# Nanobody designs against a ChrR-like cupin domain-containing protein

Target, from Alphaproteobacteria: MKTYPFDDRAIAWRTIDGFDHASYAILSVDEHARIVDLLLKFAANERVALHRHGADYRTLVLQGELRIYRPDGTLKEVRPVGSYVAGRAGGEPHTEGGGDQDAIVYFTNRNIDGPIYEILDEDHTVVATFGLPEFQALYNAQAEAVA

Starting nanobody (both chains numbered sequentially): QVQLVESGGGLVQAGGSLRLSCAASGRFFRMMAMGWFRQAPGKEREIVGAISPFTDTTYYADSVRGRVTISRDYAQNTVYLQMNSLKPEDTAVYYCAAMPSFADDPEELRKNVVYWGQGTQVTVSS

Co-folded model of the target and the binder:
């Protein structure tokens, strides 16, 4: 029996130096509606930096499974392919990563008023933020690189 | 944790130029806004300028506008402050700073600093 994984060959994955273990493709930035849609690919058996959501969001797992971890490193949740989650801004910090294979996840961030993501260090100090200006800049850079 | 180490300070004559460097370490540096502050004797620490992550959008204080340029080298994890047409009133200890986000506002920038360097002395003689 053949499986048909999500085919990401047409996606131009990008990375941010210093934000390890994930790549992204921004699908749209709508400043008027205050919505940012993107794909994230989480590396297998790795975890991204500790973070907190600053905006409401929805996720759909397109490939693999997404593993969610508490700040102390314990596994909180496993979201298999097809999982849909609606999340709110202001929840507990967490980190995530892929399972035994990379996980591809669709994110839509909504009701944006300020940061979408706050990146935390081990003391839970906010060390970086990503909001509409940052996503707009990254989105514009995707178009320029195609040339 | 990010560590910041300034270098390139020294004695320079008025009208001269100097380039300060800030070597950064740590995994979050590349996502952070970076800035330069200075503190003259008996005065409060003040913003010189700042640079955003990714787009390298810059802010400069009015007192140095047109005379300084902030740049960053992501491959070397380094931020530079090029200072030209130096004046005696530019004499100060210059500090590298890292912030979670960029702002076009000196009060917001100072309030948001999460990491400071140790400082490097710049002395501009008449």

All structures and outcomes here came from computer prediction, and none was measured in an experiment.

## Design 1: valine in place of Phe54, aspartate in place of Tyr115

In CDR2, Phe54 lay against the target's Ile16, Phe130, Glu134 and Leu138. In CDR3, Tyr115 hydrogen-bonded to the target's Asp121 and touched Val127. When both substitutions were introduced into the starting nanobody, predicted binding was greatly weakened.

Val54 reached only Leu138, and Asp115 made no lasting contact. Valine was probably too short for this largely hydrophobic patch, and aspartate may have been repelled by Asp121.

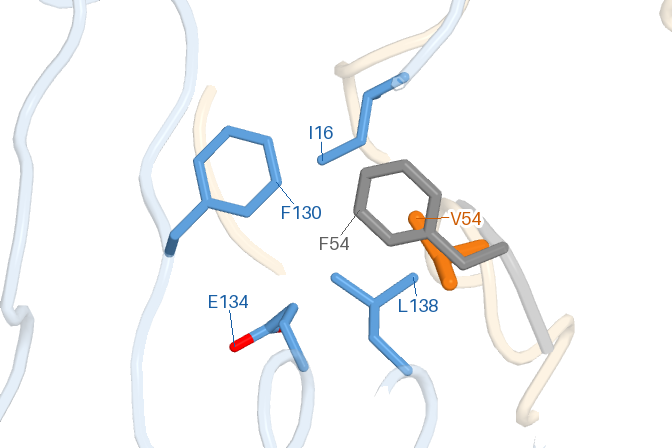
Valine in place of Phe54 near target Ile16, Phe130, Glu134 and Leu138, with the old side chain gray, the new orange and the target blue. Only one of the repeated predictions is pictured each time, with dashes for its possible hydrogen bonds; the text follows the consensus of the predictions, so the two can differ.

## Design 2: histidine in place of Arg30, tyrosine in place of Met31, leucine in place of Met32, methionine in place of Pro100

In CDR1, Arg30 touched the target's Asp17, Met31 its Gly18, Phe19 and Phe130, and Met32 its Val127. Pro100 in CDR3 lined target residues 126 to 128 and made a backbone hydrogen bond with Thr129. For this set, predicted binding was far lower.

The complex could not be modelled reliably, leaving the cause unknown.

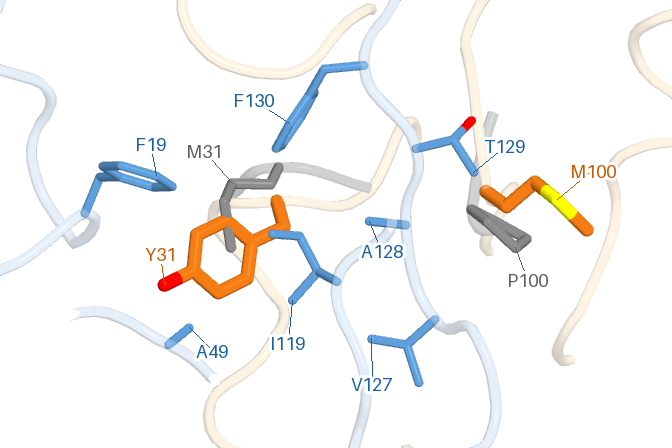
Tyrosine in place of Met31 and methionine in place of Pro100, near target Phe19, Val127 and Phe130.

## Design 3: serine in place of Arg30, threonine in place of Pro100, alanine in place of Pro106

Arg30 met the target's Asp17 and Pro100 its strand around Val127, while Pro106 in CDR3 had no stable contact. Grafting these substitutions onto the starting nanobody improved its predicted grip, and all three were carried forward.

Ser30 still touched Asp17, Thr100 kept the backbone bond to Thr129, and Ala106 stayed off the target. Threonine suits extended backbones and may have favored pairing with the strand, though its share of the gain was not isolated.

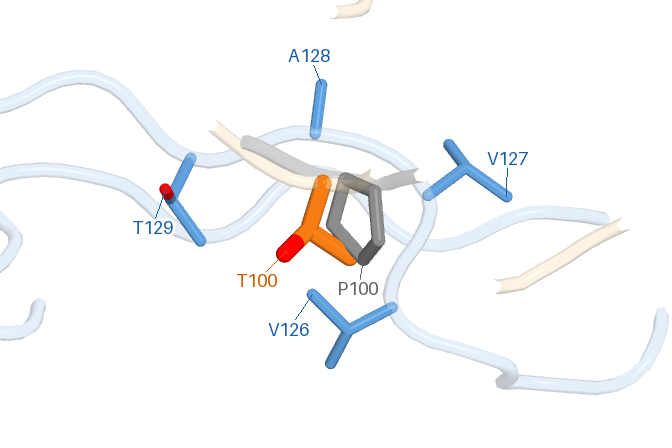
Threonine in place of Pro100, beside target Val126 to Thr129.

## Design 4: tyrosine in place of Ser30, Phe54 and Thr55, valine in place of Tyr115

On the target, Ser30 touched Asp17, Phe54 met Phe130 and Leu138, Thr55 met Ala137, and Tyr115 bonded to Asp121. When these substitutions entered the running best, predicted binding was sharply weakened.

The new tyrosines kept their predecessors' contacts, with Tyr54 adding Ile16 and Tyr55 adding Glu134, while Val115 lost touch. The rings may have been too bulky despite their extra reach.

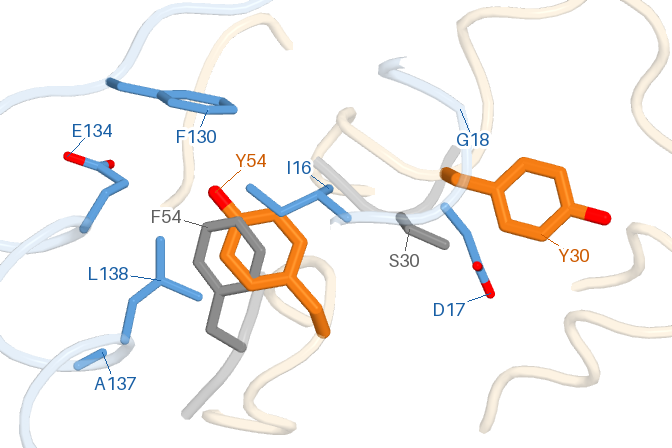
Tyrosine in place of Phe54 and Ser30, near target Ile16, Asp17, Phe130 and Leu138.

## Design 5: arginine in place of Ser30, phenylalanine in place of Met31, proline in place of Thr100

Ser30 touched the target's Asp17, Met31 its Ile16, Phe19 and Phe130, and Thr100 its Val126, Val127 and Thr129. For this combination, predicted binding was much lower.

Phe31 added Gly18, while Pro100 traded Val127 for Ala128. Two substitutions reversed changes from design 3, which could explain part of the drop, and a rigid ring may have fitted less well than flexible methionine.

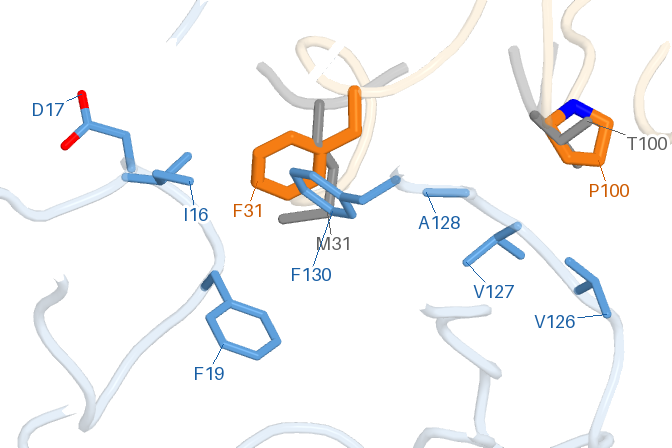
Phenylalanine in place of Met31 and proline in place of Thr100, near target Phe19, Val126 and Phe130.

## Design 6: alanine in place of Phe28, tyrosine in place of Phe54, phenylalanine in place of Thr55, aspartate in place of Ser101

Phe28 in CDR1 rested on the target's Ile119, Asp121 and Val127. Phe54 and Thr55 met its helix at Leu138 and Ala137, and Ser101 in CDR3 grazed its Thr129 and Glu134. Grafting this set onto the running best severely loosened its predicted grip.

No trustworthy pose emerged. Losing the Phe28 ring and putting an acid near Glu134 were both plausible causes.

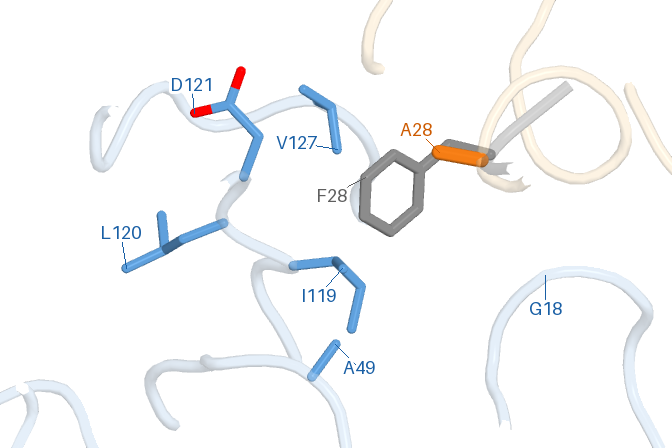
Alanine in place of Phe28, overlaid on the earlier pose near target Ile119, Asp121 and Val127.

## Design 7: aspartate in place of Thr55, leucine in place of Met99

Thr55 touched the target's Ala137, and Met99 in CDR3 only brushed its Val127. When this pair was introduced, predicted binding improved, giving a new running best.

Asp55 and Leu99 kept the same contacts, so these did not explain the gain. A short polar residue may have suited the edge of the interface at position 55.

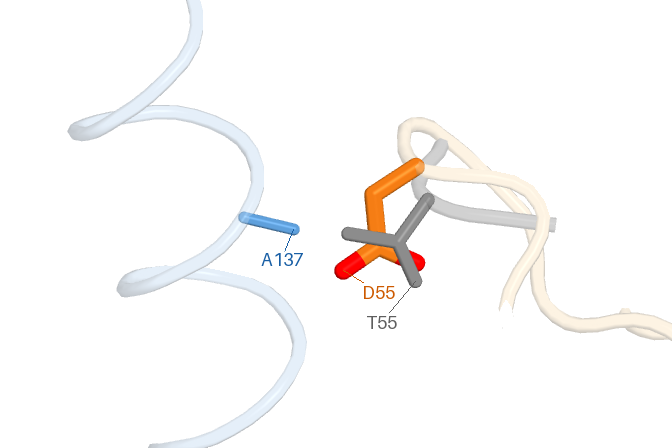
Aspartate in place of Thr55, beside target Ala137.

## Design 8: tyrosine in place of Phe28, leucine in place of Asp55, isoleucine in place of Thr100

Phe28 covered the target's Ile119, Asp121 and Val127, Asp55 met its Ala137, and Thr100 ran along its strand. For these substitutions, predicted binding was far lower.

Those contacts survived, and Ile100 added more with Thr129, though the binder's Met31 lost the target's Ala128. The contacts offered no clear reason for so large a drop.

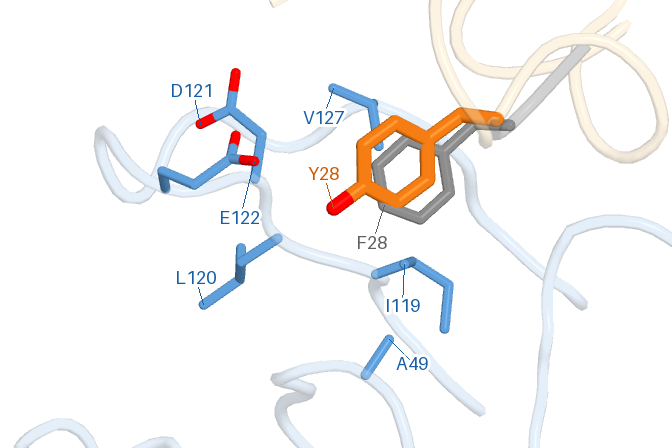
Tyrosine in place of Phe28, near target Ile119, Asp121 and Val127.

## Design 9: tyrosine in place of Met31 and Thr100, histidine in place of Ser101

Met31 nestled among the target's Ile16, Phe19, Ile119, Ala128 and Phe130. Thr100 bonded to the target's Thr129, which Ser101 grazed. Grafting these substitutions onto the running best loosened its predicted grip.

Tyr31 kept the same neighbors, and Tyr100 and His101 added hydrogen bonds to Thr129. Burying a hydroxyl in the hydrophobic site at position 31 may have cost more than those bonds returned.

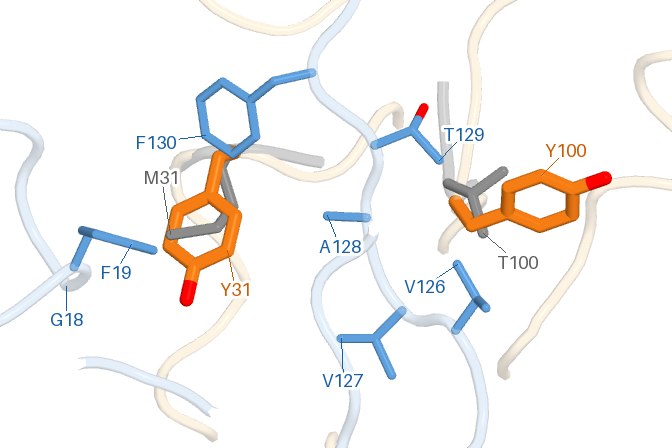
Tyrosine in place of Met31 and Thr100, near target Phe19, Thr129 and Phe130.

## Design 10: tryptophan in place of Phe28, glycine in place of Ser30, histidine in place of Asp55, proline in place of Leu99

On the target, Phe28 covered Ile119, Asp121 and Val127, Ser30 met Asp17, Asp55 met Ala137, and Leu99 brushed Val127. When this set was introduced, predicted binding was greatly weakened.

Trp28 also reached Ala49 and His55 kept Ala137, but Gly30 hardly met Asp17. The binder's Met32, Pro99 and Thr100 all lost Val127, suggesting that the larger ring or the proline had displaced the loops.

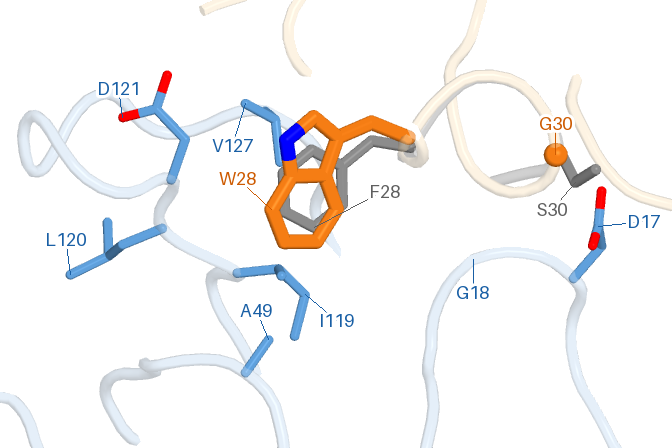
Tryptophan in place of Phe28 and glycine in place of Ser30, near target Asp17, Ala49 and Val127.

## Design 11: aspartate in place of Ser30, glycine in place of Phe54, phenylalanine in place of Leu99

Ser30 touched the target's Asp17, Phe54 filled its patch around Phe130 and Leu138, and Leu99 brushed its Val127. For this trio, predicted binding was much lower.

Gly54 lost the whole patch and Asp30 sat against Asp17, while Phe99 still only brushed Val127. Lost hydrophobic burial and like-charge repulsion were the likely costs.

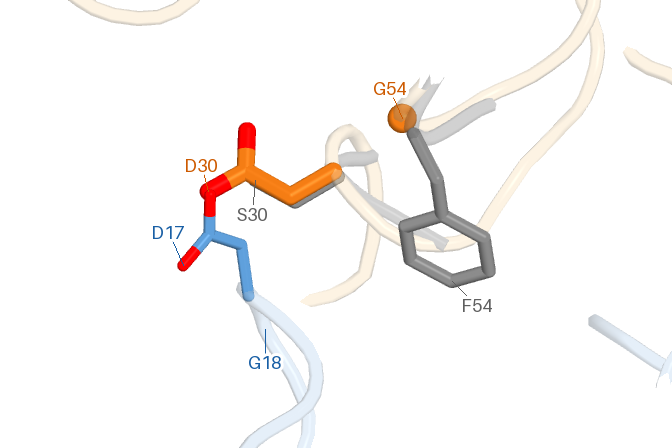
Glycine in place of Phe54 and aspartate in place of Ser30, with target Asp17 and Gly18 and the old binder overlaid on the new pose.

## Design 12: phenylalanine in place of Arg27, isoleucine in place of Val114

Arg27 in CDR1 skimmed the target's Asp17, Gly18 and Ala49, and Val114 in CDR3 skimmed its Thr125 to Val127. Grafting this pair onto the running best loosened its predicted grip.

Ile114 settled against Thr125 and Val127, but Phe27 made no stable contact. Removing a positive charge near an acidic surface may have outweighed the closer fit.

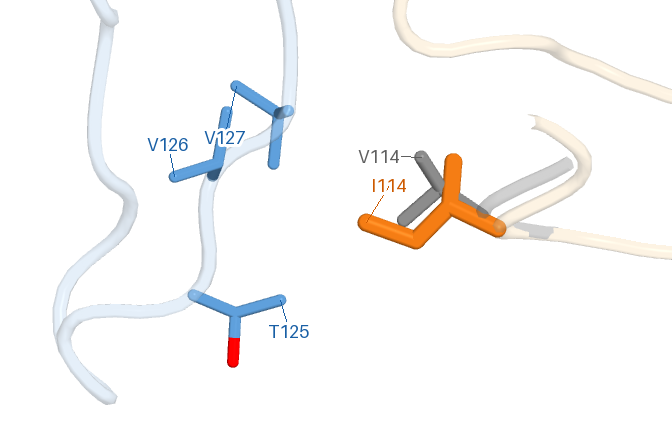
Isoleucine in place of Val114, beside target Thr125, Val126 and Val127.

## Design 13: arginine in place of Met31, isoleucine in place of Val114

Met31 occupied the target's hydrophobic site at Phe19 and Phe130, and Val114 lay lightly on its Thr125 to Val127. When both substitutions were introduced, predicted binding was drastically weakened.

The binder could not be placed with confidence. Since design 12 had held a pose with Ile114, the charge of Arg31 among nonpolar residues was the likelier cause.

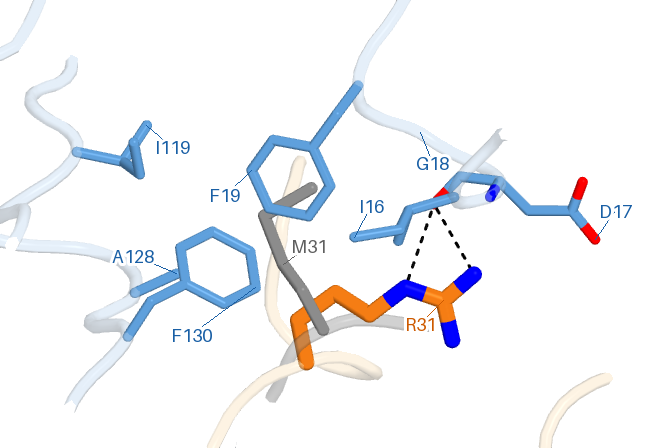
Arginine in place of Met31, near target Ile16, Phe19 and Phe130.

## Design 14: threonine in place of Ser30, phenylalanine in place of Asp55

Ser30 touched the target's Asp17 and Asp55 its Ala137. For this pair, predicted binding was far lower.

Thr30 hydrogen-bonded to the Asp17 backbone, and Phe55 spread to the target's Leu138 and Ala141. However, the binder's Met31 lost Ile119 and Ala128 while gaining Gly18, and Phe54 lost Glu134. The added bulk may have shifted these central side chains.

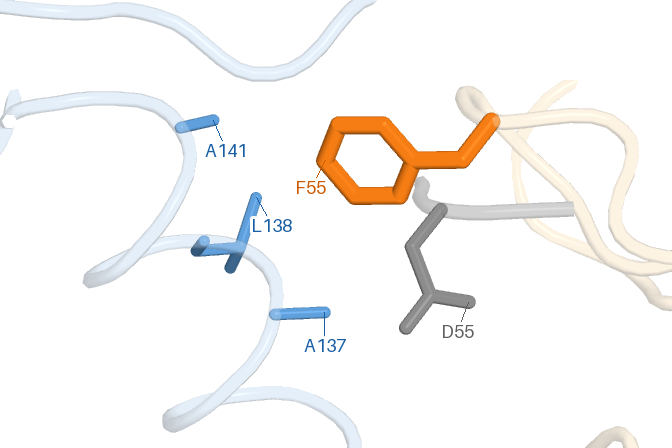
Phenylalanine in place of Asp55, beside target Ala137, Leu138 and Ala141.

## Design 15: glycine in place of Ser30, aspartate in place of Leu99, tyrosine in place of Phe102, leucine in place of Tyr115

On the target, Ser30 met Asp17, Leu99 brushed Val127, Phe102 in CDR3 brushed Glu134, and Tyr115 engaged Asp121 and Val127. Grafting this set onto the running best greatly loosened its predicted grip.

Tyr102 reached the target's Pro133, but Gly30 drew away from Asp17, and Asp99, Thr100 and Leu115 all lost Val127. A charge beside that valine may have unsettled CDR3.

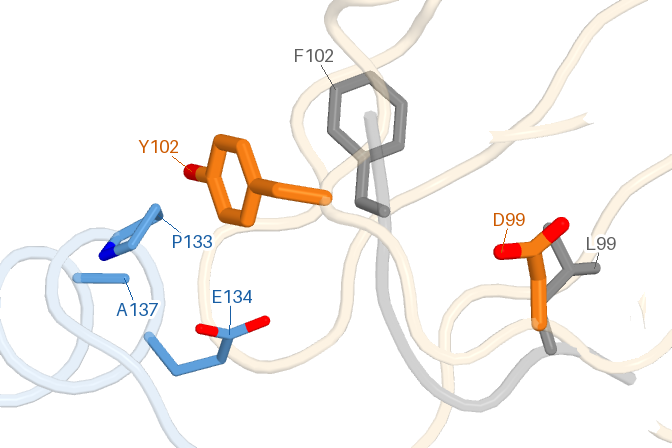
Tyrosine in place of Phe102 and aspartate in place of Leu99, with target Pro133, Glu134 and Ala137.

## Design 16: leucine in place of Phe29, alanine in place of Ser52, arginine in place of Lys111 and Asn112

None of these residues, in CDR1, CDR2 and CDR3 respectively, had a stable target contact. When the substitutions were introduced, predicted binding improved, and all four joined the running best.

The new residues also stayed off the target. The binder's Phe28 gained Ala49 and Ser30 bonded to the Asp17 backbone, while Met31 lost Ile119. The benefit was probably indirect, through loop shape or added positive charge facing an acidic target.

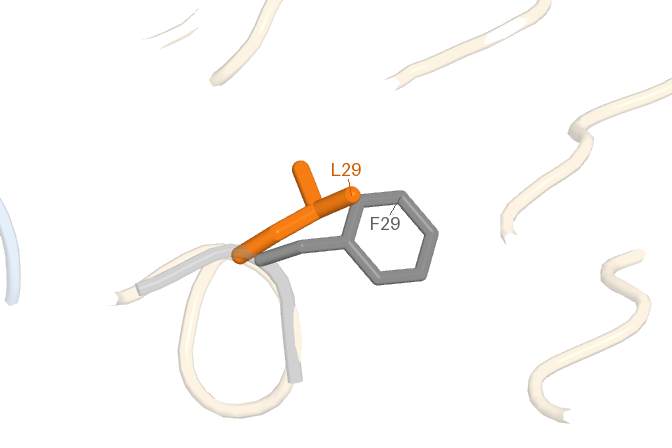
Leucine in place of Phe29, with no target residue close enough to draw.

## Design 17: phenylalanine in place of Leu99, asparagine in place of Tyr115

Leu99 brushed the target's Val127, and Tyr115 touched it while bonding to Asp121. For this pair, predicted binding was about steady, and the running best stayed as it was.

Phe99 still brushed Val127, but Asn115 lost both contacts. Unless Phe99 compensated, Tyr115 was dispensable here, so its loss need not explain the drops in designs 1, 4 and 15.

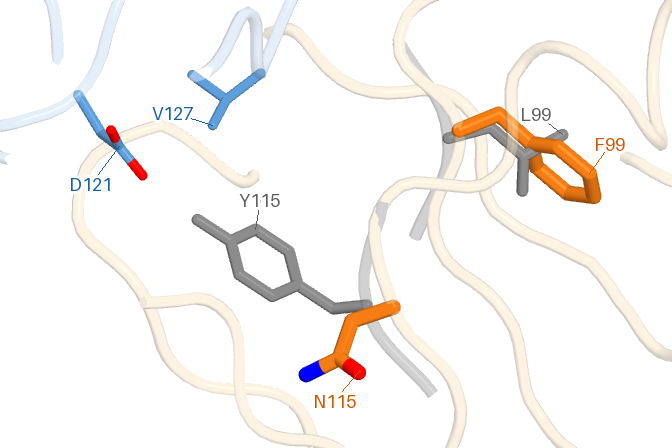
Asparagine in place of Tyr115 and phenylalanine in place of Leu99, near target Asp121 and Val127.

## Design 18: tyrosine in place of Phe54, glutamate in place of Ser101, methionine in place of Tyr115

Phe54 lay on the target's Ile16, Phe130, Glu134 and Leu138, while Ser101 hydrogen-bonded to its Thr129 and Tyr115 to its Asp121. Grafting these substitutions onto the running best severely loosened its predicted grip.

No reliable pose was found. As in design 6, a hydroxyl at position 54 came with an acid at 101, and either could have been responsible.

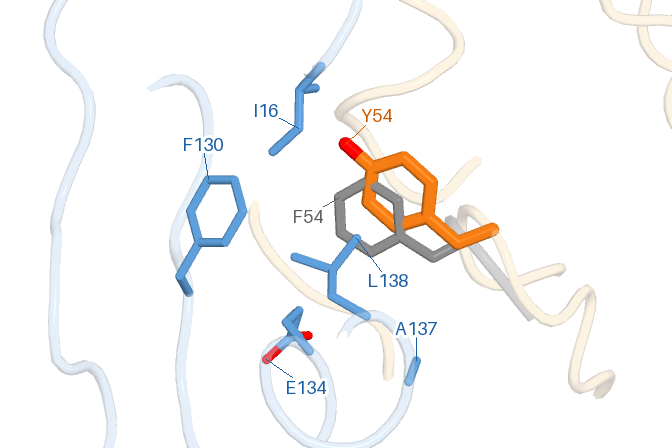
Tyrosine in place of Phe54, overlaid on the earlier pose near target Ile16, Phe130 and Leu138.

## The resulting nanobody

The overall best was design 16, which combined its substitutions with those of designs 3 and 7. It had a confidently modelled interface and was predicted to bind far better than the start.

Final sequence: QVQLVESGGGLVQAGGSLRLSCAASGRFLSMMAMGWFRQAPGKEREIVGAIAPFDDTTYYADSVRGRVTISRDYAQNTVYLQMNSLKPEDTAVYYCAALTSFADDAEELRRRVVYWGQGTQVTVSS

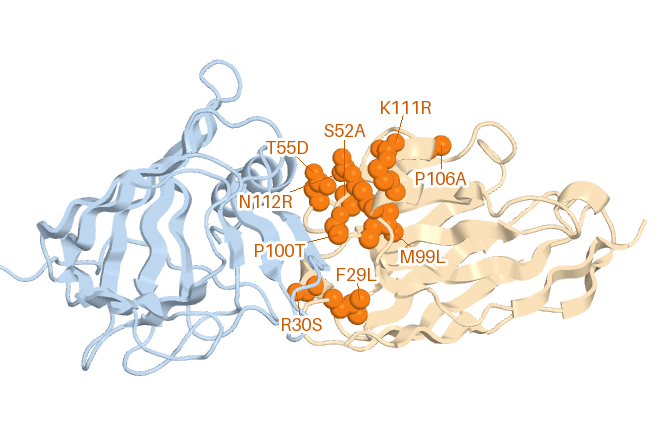
The final complex, with the target pale blue, the binder pale orange and side chains that differ from the start as orange spheres.

## What the target wants from a binder

The predictions favored three hydrophobic anchors on the binder: Phe28 on the target's Ile119 and Val127, flexible Met31 against its Phe19 and Phe130, and Phe54 on its Ile16, Phe130 and Leu138. Every design that changed one fared worse, although always alongside other substitutions.

Around these, the predictions favored small polar binder residues: Ser30 at the target's Asp17, Asp55 at Ala137, and Thr100 and Ser101 bonding to Thr129. The binder's Met32, Val114 and Tyr115 covered Val127, though the tyrosine appeared replaceable in one pairing, and position 99 accepted large nonpolar side chains.

The predictions argued against shrinking or enlarging the anchors, giving them a hydroxyl or charge, adding bulk at binder positions 30, 55 or 100, and placing acids at 30, 99 or 101. Extra contacts alone were a poor guide to predicted binding, and residues outside the interface were worth varying.